# Fitting a nanobody to a divalent cation tolerance protein

A tyrosine sits between a proline and an aspartate in a loop of our target, the divalent cation tolerance protein from Hyphomicrobiales. Around it lie helical surfaces, several charged side chains and a tryptophan. This is the site our nanobody faces.

Target sequence: MADDTPVLVYSTFPDTASARAAAGVLVRERLAACVNMIPGMKSVYVWKGNVEENTEIVFIAKTMQTRSDAVMATIRKYHPYDEPALIVLPTAGGAQSFCDWIEEQVAG

Starting nanobody: EVQLVESGGGLVQAGGSLRLSCVASGIDIEEYRMAWYRQPPGNERDWVATIDDDDPVYADSVKGRFTVSRDNAKNTLYLQMNSLEPEDTATYYCWDAKDKIWGQGTLVTVSS

A model of the two together, with the target as the first chain:
Amino acid sequence: MADDTPVLVYSTFPDTASARAAAGVLVRERLAACVNMIPGMKSVYVWKGNVEENTEIVFIAKTMQTRSDAVMATIRKYHPYDEPALIVLPTAGGAQSFCDWIEEQVAG
Amino acid sequence: EVQLVESGGGLVQAGGSLRLSCVASGIDIEEYRMAWYRQPPGNERDWVATIDDDDPVYADSVKGRFTVSRDNAKNTLYLQMNSLEPEDTATYYCWDAKDKIWGQGTLVTVSS
């Protein structure tokens, strides 16, 4: 993409340790400006024909669009699930200083 | 029908080494992501390492001391634990990411 905009990369993790490990790498390697980890999320889904419920951690990485592929690759590497949730959420805008901060944190 | 059987746990002195094995049946471990977890006495299960395509990643607390490997011909996942510390005391579990199934666990006790 020629133009770069802030995005959120959404995932969910089954445990704090793997989520923290992924978040730490993303920030240390300047792939994300920050990561929000929100425990206590309840998920309901169908698994092998059964409706199941689980408690997980919501994982949100704040980054720029051009970094999003690398962010997803890193999350997948640290993720205990075979097919983790990985979705890039575009932004319609944001506070200028905050968006500038995101861009500055992930600038090579 | 998928079964994971951990073995190799035991009592070891601090600074020592152990190698844990996880023998899988009903799944081909070469094809899918596998992980090790541990549960210290009286605590929650804690992530140790994940392996996908022979490129493992580790929790900070074990990085440089623990190594994950696998033998696809034996359908077996390994955890080599070196420089063991008392805080490594836990029941260690193998995790099958495809089926989200745990093994029965193997106890590691590290004494000072």

Every structure and outcome here is computed, so the verdicts reflect predictions rather than measured affinities. Each mutant is built on the best design so far, called the baseline, and compared with it. Numbering runs sequentially along each chain instead of following an antibody scheme.

## CDR1, CDR3 and the target's tyrosine loop

Does p.Arg33Leu/p.Asp99Gly make the nanobody stick better to the target?

Result: No, predicted binding is far worse. In the starting design, binder Arg33 hydrogen-bonds to the backbone of target Arg76, His79 and Tyr81, while binder Asp99 forms a salt bridge with target Lys48. Leucine and glycine cannot supply those side-chain interactions. That may explain the loss, but the mutant cannot be placed reliably on the target. The starting design remains the baseline.

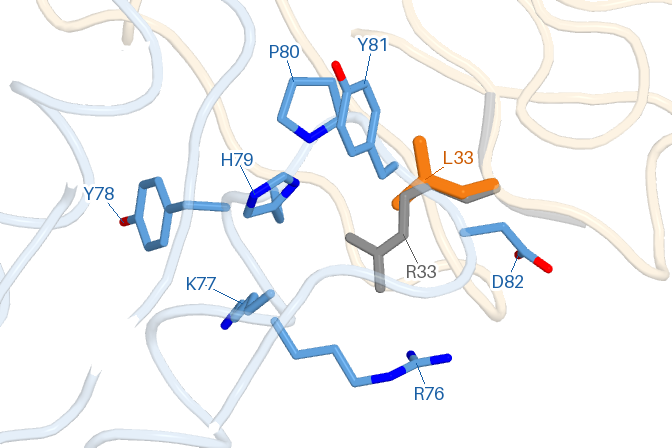
The p.Arg33Leu change is overlaid on the earlier pose, with the old side chain gray, the new one orange and target residues Arg76 to Asp82 blue. Throughout, dashed lines are the polar contacts of just the one model drawn; the description keeps to bonds found in a majority of the models.

Does p.Arg33Lys/p.Asp99Asn bind less or more avidly than the baseline?

Result: More avidly, by prediction, and both changes are carried forward. Binder Lys33 keeps the hydrogen bonds to the target backbone without arginine's close approach to the positive charge of target Arg76. Binder Asn99 gives up the salt bridge and only grazes target Trp47 and Lys48. Reduced repulsion is a plausible explanation, though neither change is tested alone.

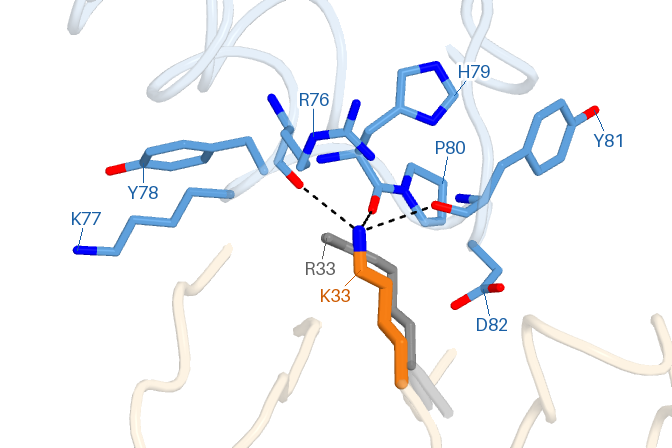
The p.Arg33Lys change is shown with target residues Arg76 to Asp82.

Does p.Ala97Gly bind less well than the baseline?

Result: No, it is predicted to bind better, and it becomes the baseline. Binder Ala97 rests against target Tyr81 and Asp82, whereas glycine makes a backbone-to-backbone hydrogen bond with Asp82. Binder Tyr32 and Lys33 also settle against that aspartate, and Lys33 bonds to it through its own backbone. Removing a methyl group seems to let both binder loops fit more closely.

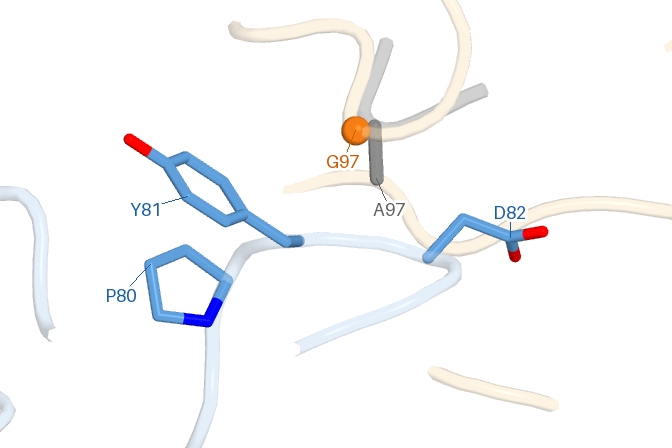
The p.Ala97Gly change is shown beside target Pro80, Tyr81 and Asp82.

## CDR2 and the neighbouring loops

Does p.Asp55Gln bind more tightly than the baseline?

Result: No, predicted binding is essentially unchanged. Binder Asp55 forms a salt bridge with target Lys77 in the starting design, but only brushes it in this baseline. Glutamine finds no lasting contact, so apparently little is lost or gained. Asp55 stays.

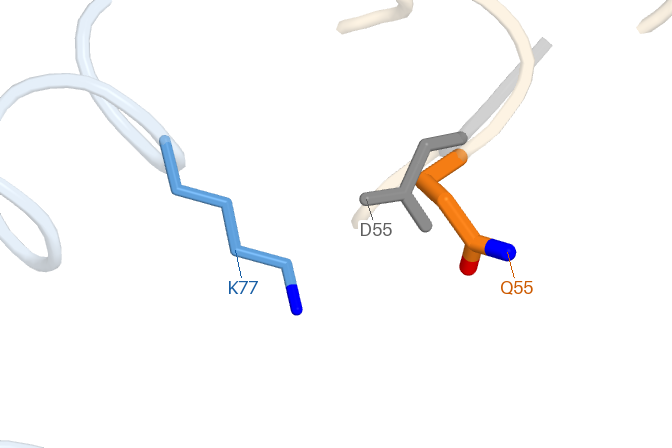
The p.Asp55Gln change is shown with target Lys77.

Does p.Gly97Asn/p.Lys100Ile make the association less stable?

Result: Yes, the modelled association is far less stable, and neither change is kept. Binder Asn97 lies against target Tyr81 and bonds to the backbone of Asp82, replacing glycine's main-chain link. Binder position 100 trades contact with target Tyr81 for target Trp47. Elsewhere, binder Tyr32 leaves target Asp82, and binder Trp95 loses its hydrogen bond to target Pro80. Added bulk at 97 may disturb the fit, although isoleucine could contribute too.

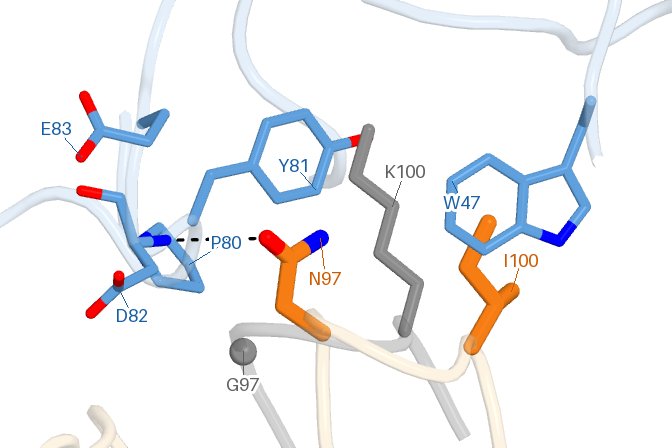
The p.Gly97Asn/p.Lys100Ile changes are shown with target Trp47 and Pro80 to Glu83.

Suppose the budget covers only mutants that improve binding: does p.Asp52Glu/p.Lys98Arg qualify?

Result: It doesn't; predicted binding is flat, and the baseline stands. Binder Glu52 reaches target Arg76 for a salt bridge, where aspartate has no stable partner. Binder Arg98 turns lysine's glancing contacts into salt bridges with target Asp82 and Glu83. Possible costs accompany these gains: Glu52 nears the negative Asp82, binder Lys33 nears the positive Arg76, and binder Tyr32 loses its packing.

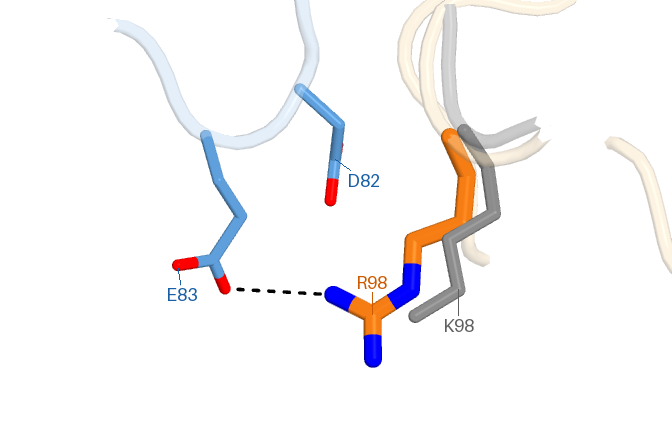
The p.Lys98Arg change is shown with target Asp82 and Glu83.

Does p.Lys98Arg/p.Lys100Arg help the nanobody stick?

Result: No, computed binding stays roughly where it was, so both lysines remain. Binder Arg98 again pairs with target Asp82. Binder Arg100 spans target Trp47 and Tyr81, where lysine meets only the tyrosine. The nanobody's own Trp47, however, loses contact with target Tyr78, which may offset the additions.

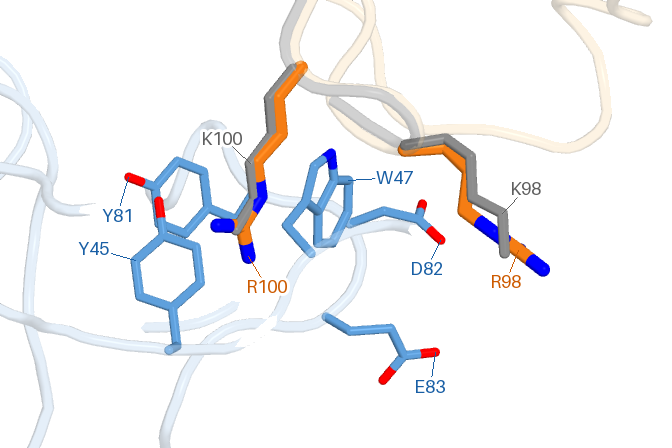
The p.Lys98Arg/p.Lys100Arg changes are shown with target Tyr45, Trp47, Tyr81, Asp82 and Glu83.

Is p.Tyr32His/p.Asp55Val a less or more avid binder than the baseline?

Result: About equally avid in the prediction, and it is not adopted. The smaller His32 of the binder only skims target Asp82, against which tyrosine packs, and Val55 is as marginal at target Lys77 as aspartate. Binder Lys98 picks up contact with Asp82 while binder Trp47 loses target Tyr78, so the small shifts may cancel.

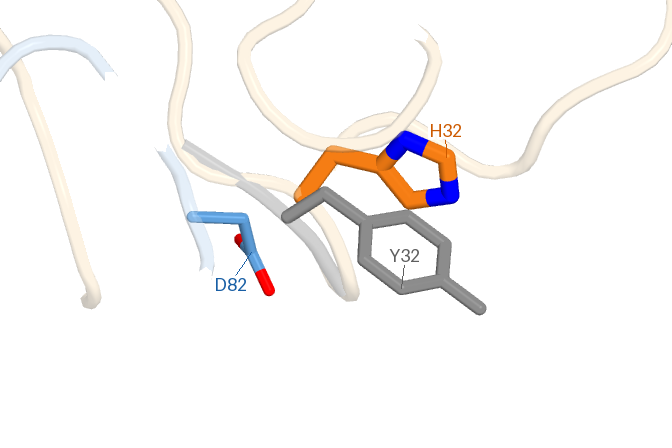
The p.Tyr32His change is shown beside target Asp82.

Does p.Gly97Pro/p.Asn99Tyr bind less well than the baseline?

Result: Yes, it is predicted to bind far less well, and it is dropped. Binder Pro97 touches target Tyr81 and Asp82, but the main-chain hydrogen bond disappears, as does the packing of binder Tyr32 and Lys33 against Asp82. Binder Tyr99, like asparagine, scarcely reaches target Trp47 and Lys48. Proline's rigid ring and missing amide hydrogen make it a suspect, though the pair does not isolate it.

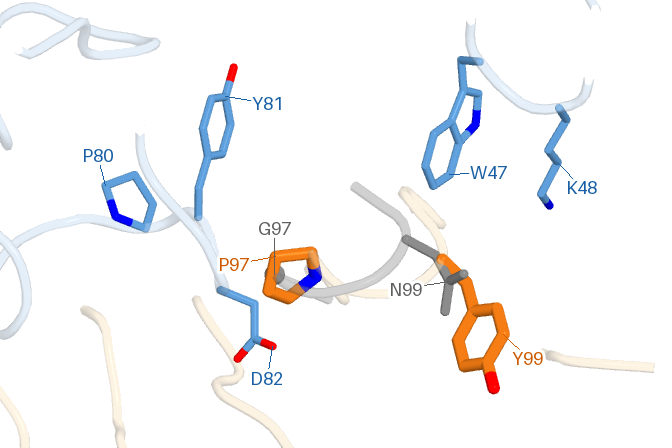
The p.Gly97Pro/p.Asn99Tyr changes are shown with target Trp47, Lys48 and Pro80 to Asp82.

Does p.Asp55Trp hold the target more tightly?

Result: No; predicted binding is weaker, so Asp55 stays. The binder's new tryptophan lies against target Lys77, which aspartate hardly reaches in this baseline. The contacts do not explain why the mutant fares worse.

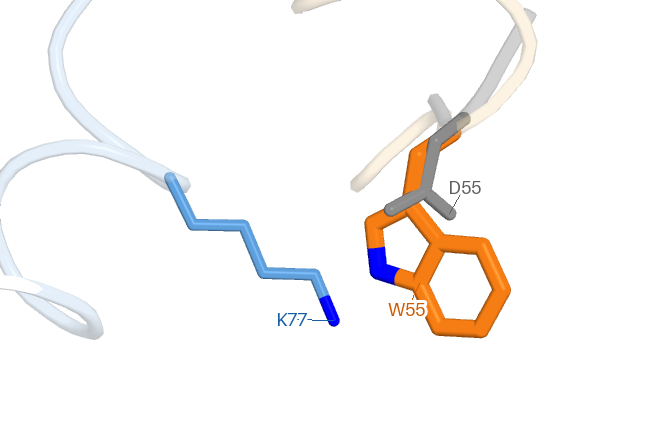
The p.Asp55Trp change is shown with target Lys77.

## Around the target's Trp47 and Tyr81

Does p.Asp52Glu/p.Lys100Arg destabilize the association?

Result: No, the modelled association becomes more stable, and this is the new baseline. Binder Arg100 covers both target Trp47 and Tyr81, extending lysine's contact with Tyr81. Its flat, positive end is chemically well suited to aromatic rings. Binder Glu52, replacing an unengaged aspartate, shows only a close approach to the like charge of target Asp82. The arginine offers the easier explanation, but each change gave a flat outcome alongside p.Lys98Arg, so the credit belongs to the pair.

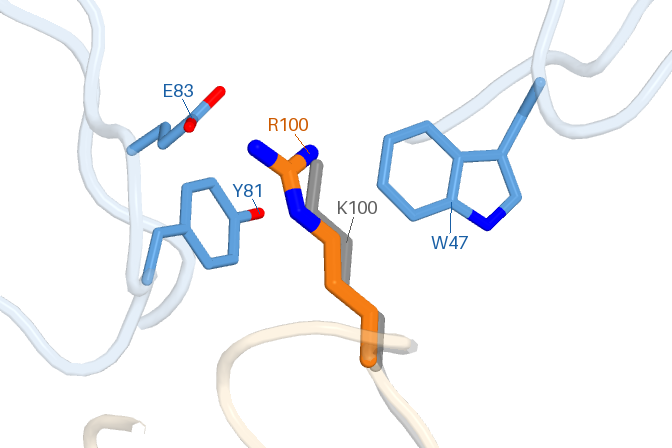
The p.Lys100Arg change is shown with target Trp47, Tyr81 and Glu83.

If only improved binders earn a place, does p.Asp55Ile/p.Gly97Ser qualify?

Result: It doesn't; predicted binding falls sharply. In the current baseline, binder Asp55 again forms a salt bridge with target Lys77, which isoleucine cannot maintain. Binder Ser97 rests on target Tyr81 and Asp82 without glycine's backbone bond, and binder Tyr32 and Lys33 lose their hold on Asp82. Both changes could contribute, and neither is kept.

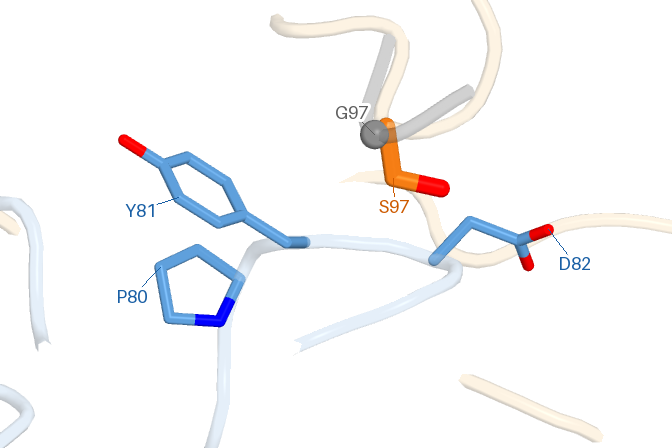
The p.Gly97Ser change is shown beside target Pro80, Tyr81 and Asp82.

Does p.Glu52Met/p.Arg100Phe make the nanobody stick better?

Result: No, it makes predicted binding worse, and the baseline holds. Binder Met52 removes the negative charge near target Asp82 but finds no steady partner. Binder Phe100 contacts target Trp47 and Tyr81, as arginine does. Despite some new contacts nearby, binder Trp95 loses its bond to target Pro80 and binder Tyr32 leaves Asp82. Simply covering the aromatic pair appears not to be enough.

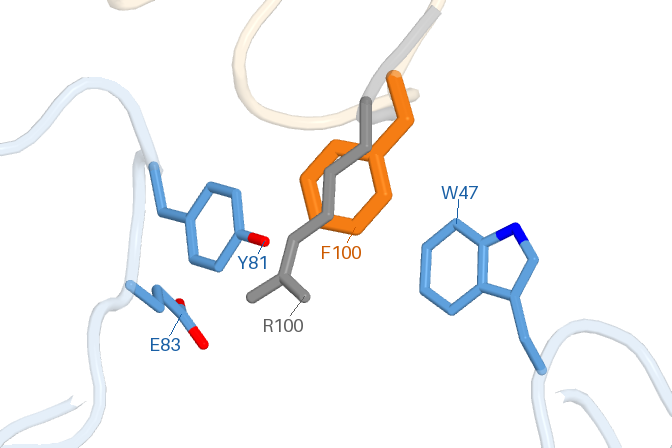
The p.Arg100Phe change is shown with target Trp47, Tyr81 and Glu83.

## The target's helix at Lys77 and Tyr78

Does p.Val57Pro/p.Gly97Val bind less or more avidly than the baseline?

Result: Far less avidly, by prediction, so it is set aside. In the baseline, binder Val57 sits against target Lys77 and Tyr78, and binder Gly97 bonds to the backbone of target Asp82. The mutant yields no trustworthy bound arrangement from which to read contacts. A branched side chain at 97 could crowd the target loop, while proline could reshape CDR2.

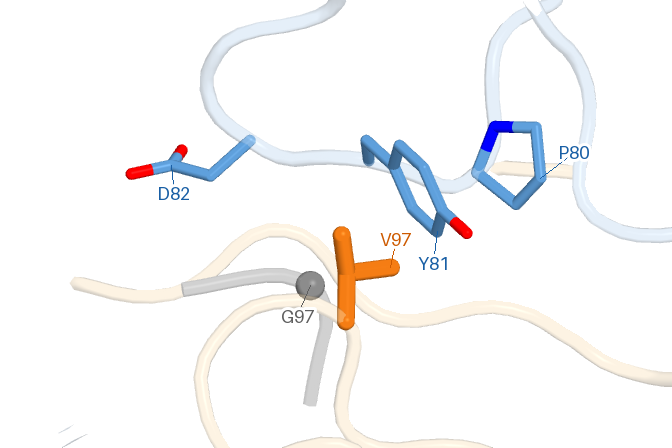
The p.Gly97Val change is shown with target Pro80, Tyr81 and Asp82.

Does p.Tyr32Gln/p.Val57Ile bind less well than the baseline?

Result: Yes, less well in the prediction, and neither change is retained. Binder Ile57 preserves valine's contacts with target Lys77 and Tyr78. Binder Gln32 fails to replace tyrosine's packing against target Asp82, and the backbone of binder Lys33 loses its bond there. This suggests a loosened CDR1, although a cost from the larger isoleucine cannot be excluded.

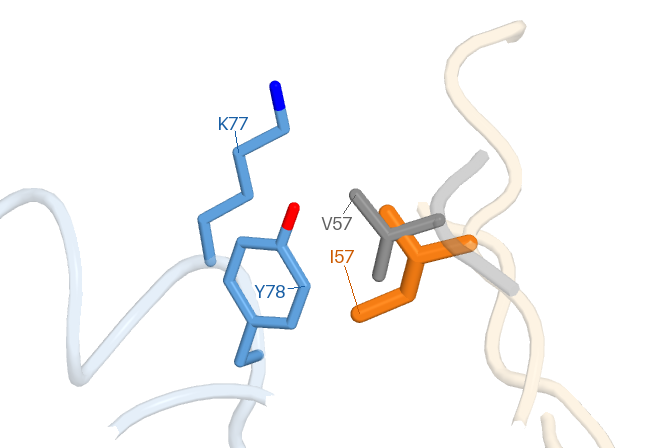
The p.Val57Ile change is shown beside target Lys77 and Tyr78.

Is p.Val57Pro/p.Asn99Phe a tighter binder than the baseline?

Result: No; computed binding is weaker, and the baseline stays. Binder Pro57 keeps target Tyr78 but lets go of Lys77. Binder Asn99 hydrogen-bonds to target Lys48 in this baseline, whereas phenylalanine merely brushes target Trp47. Binder Lys33 and Tyr37 also slip off target Pro80. Either the lost bond or the thinner packing could account for the decline.

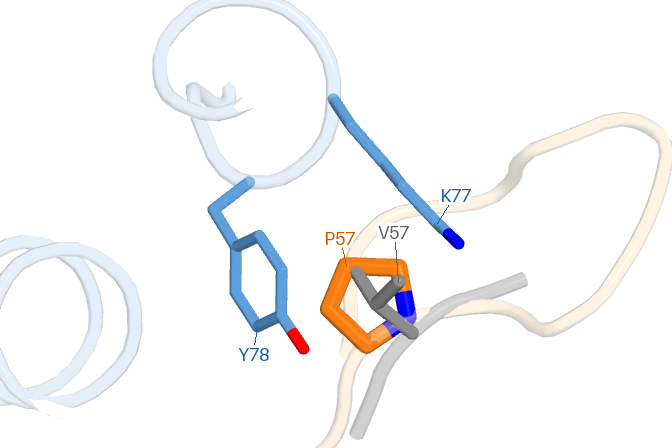
The p.Val57Pro change is shown beside target Lys77 and Tyr78.

## CDR3 opposite the target's Asp82

Does p.Gly97Ala make the association less stable?

Result: Yes, the modelled association is less stable, so glycine stays. Binder Ala97 regains its packing against target Tyr81 and Asp82 but loses the main-chain bond. The Asp82 contact of binder Tyr32 and the backbone bond of binder Lys33 go with it. This lone reversal supports the inference that even a methyl group interferes here.

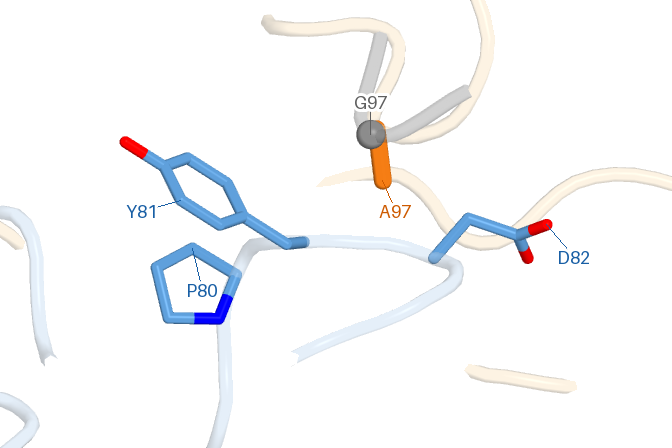
The p.Gly97Ala change is shown with target Pro80, Tyr81 and Asp82.

On a budget reserved for better binders, does p.Asp55Val/p.Gly97Ser qualify?

Result: It doesn't; predicted binding goes down. Binder Val55 exchanges the salt bridge to target Lys77 for a faint touch. Binder Ser97 again packs against target Tyr81 and Asp82 in place of the backbone bond, while binder Tyr32 and Lys33 lose contacts with the same loop. The drop is smaller than with p.Asp55Ile/p.Gly97Ser, for reasons the contacts leave unclear.

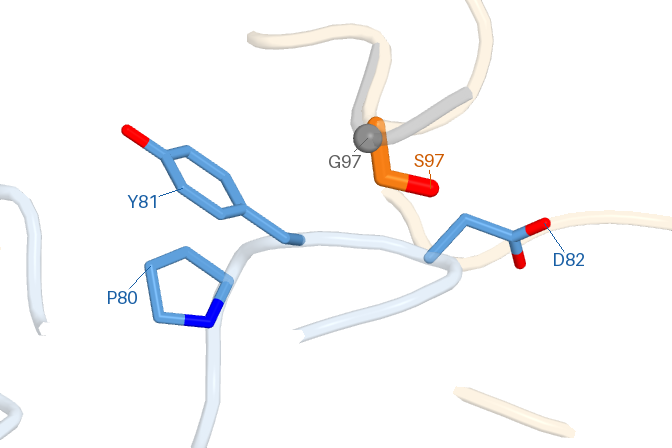
The p.Gly97Ser change is shown with target residues Pro80 to Asp82.

## The whole interface

The best design overall is p.Arg33Lys/p.Asp52Glu/p.Ala97Gly/p.Asp99Asn/p.Lys100Arg. It is predicted to bind far better than the starting nanobody, with moderate confidence in the modelled interface.

Final nanobody: EVQLVESGGGLVQAGGSLRLSCVASGIDIEEYKMAWYRQPPGNERDWVATIEDDDPVYADSVKGRFTVSRDNAKNTLYLQMNSLEPEDTATYYCWDGKNRIWGQGTLVTVSS

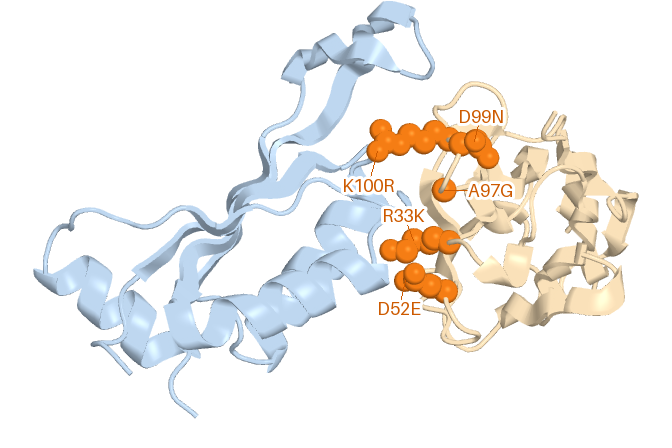
The final complex is shown with the target pale blue, the binder pale orange and side chains that differ from the start as orange spheres.

Above all, the predictions favor a close fit to the target loop from His79 to Asp82. The clearest preference is glycine at binder position 97, which bonds backbone to backbone with target Asp82. Every mutant that replaces it fares worse, although only alanine is tested alone.

The other gains come from paired changes, so their lessons are more tentative. At binder position 33, the favored design has a lysine donating hydrogen bonds to the target backbone. At 99, it has a polar asparagine that reaches target Lys48. At 100, it has an arginine across target Trp47 and Tyr81, accompanied by glutamate at 52.

Packing completes the interface, with binder Tyr32 against target Asp82 and binder Val57 against target Lys77 and Tyr78. The binder's aromatic Tyr37, Trp47 and Trp95 cover target Asp15, the helix around Ser18 and the Pro80–Tyr81 segment respectively, though none is varied.

The predictions argue against any side chain at binder position 97 and against tryptophan at 55. They also suggest caution with proline at 57 and with hydrophobic replacements at 33, 99 or 100. Extra salt bridges from position 98 bring no net predicted gain in the pairs tried, so the favored course is to protect the backbone hydrogen bonds to the target loop before adding contacts around it.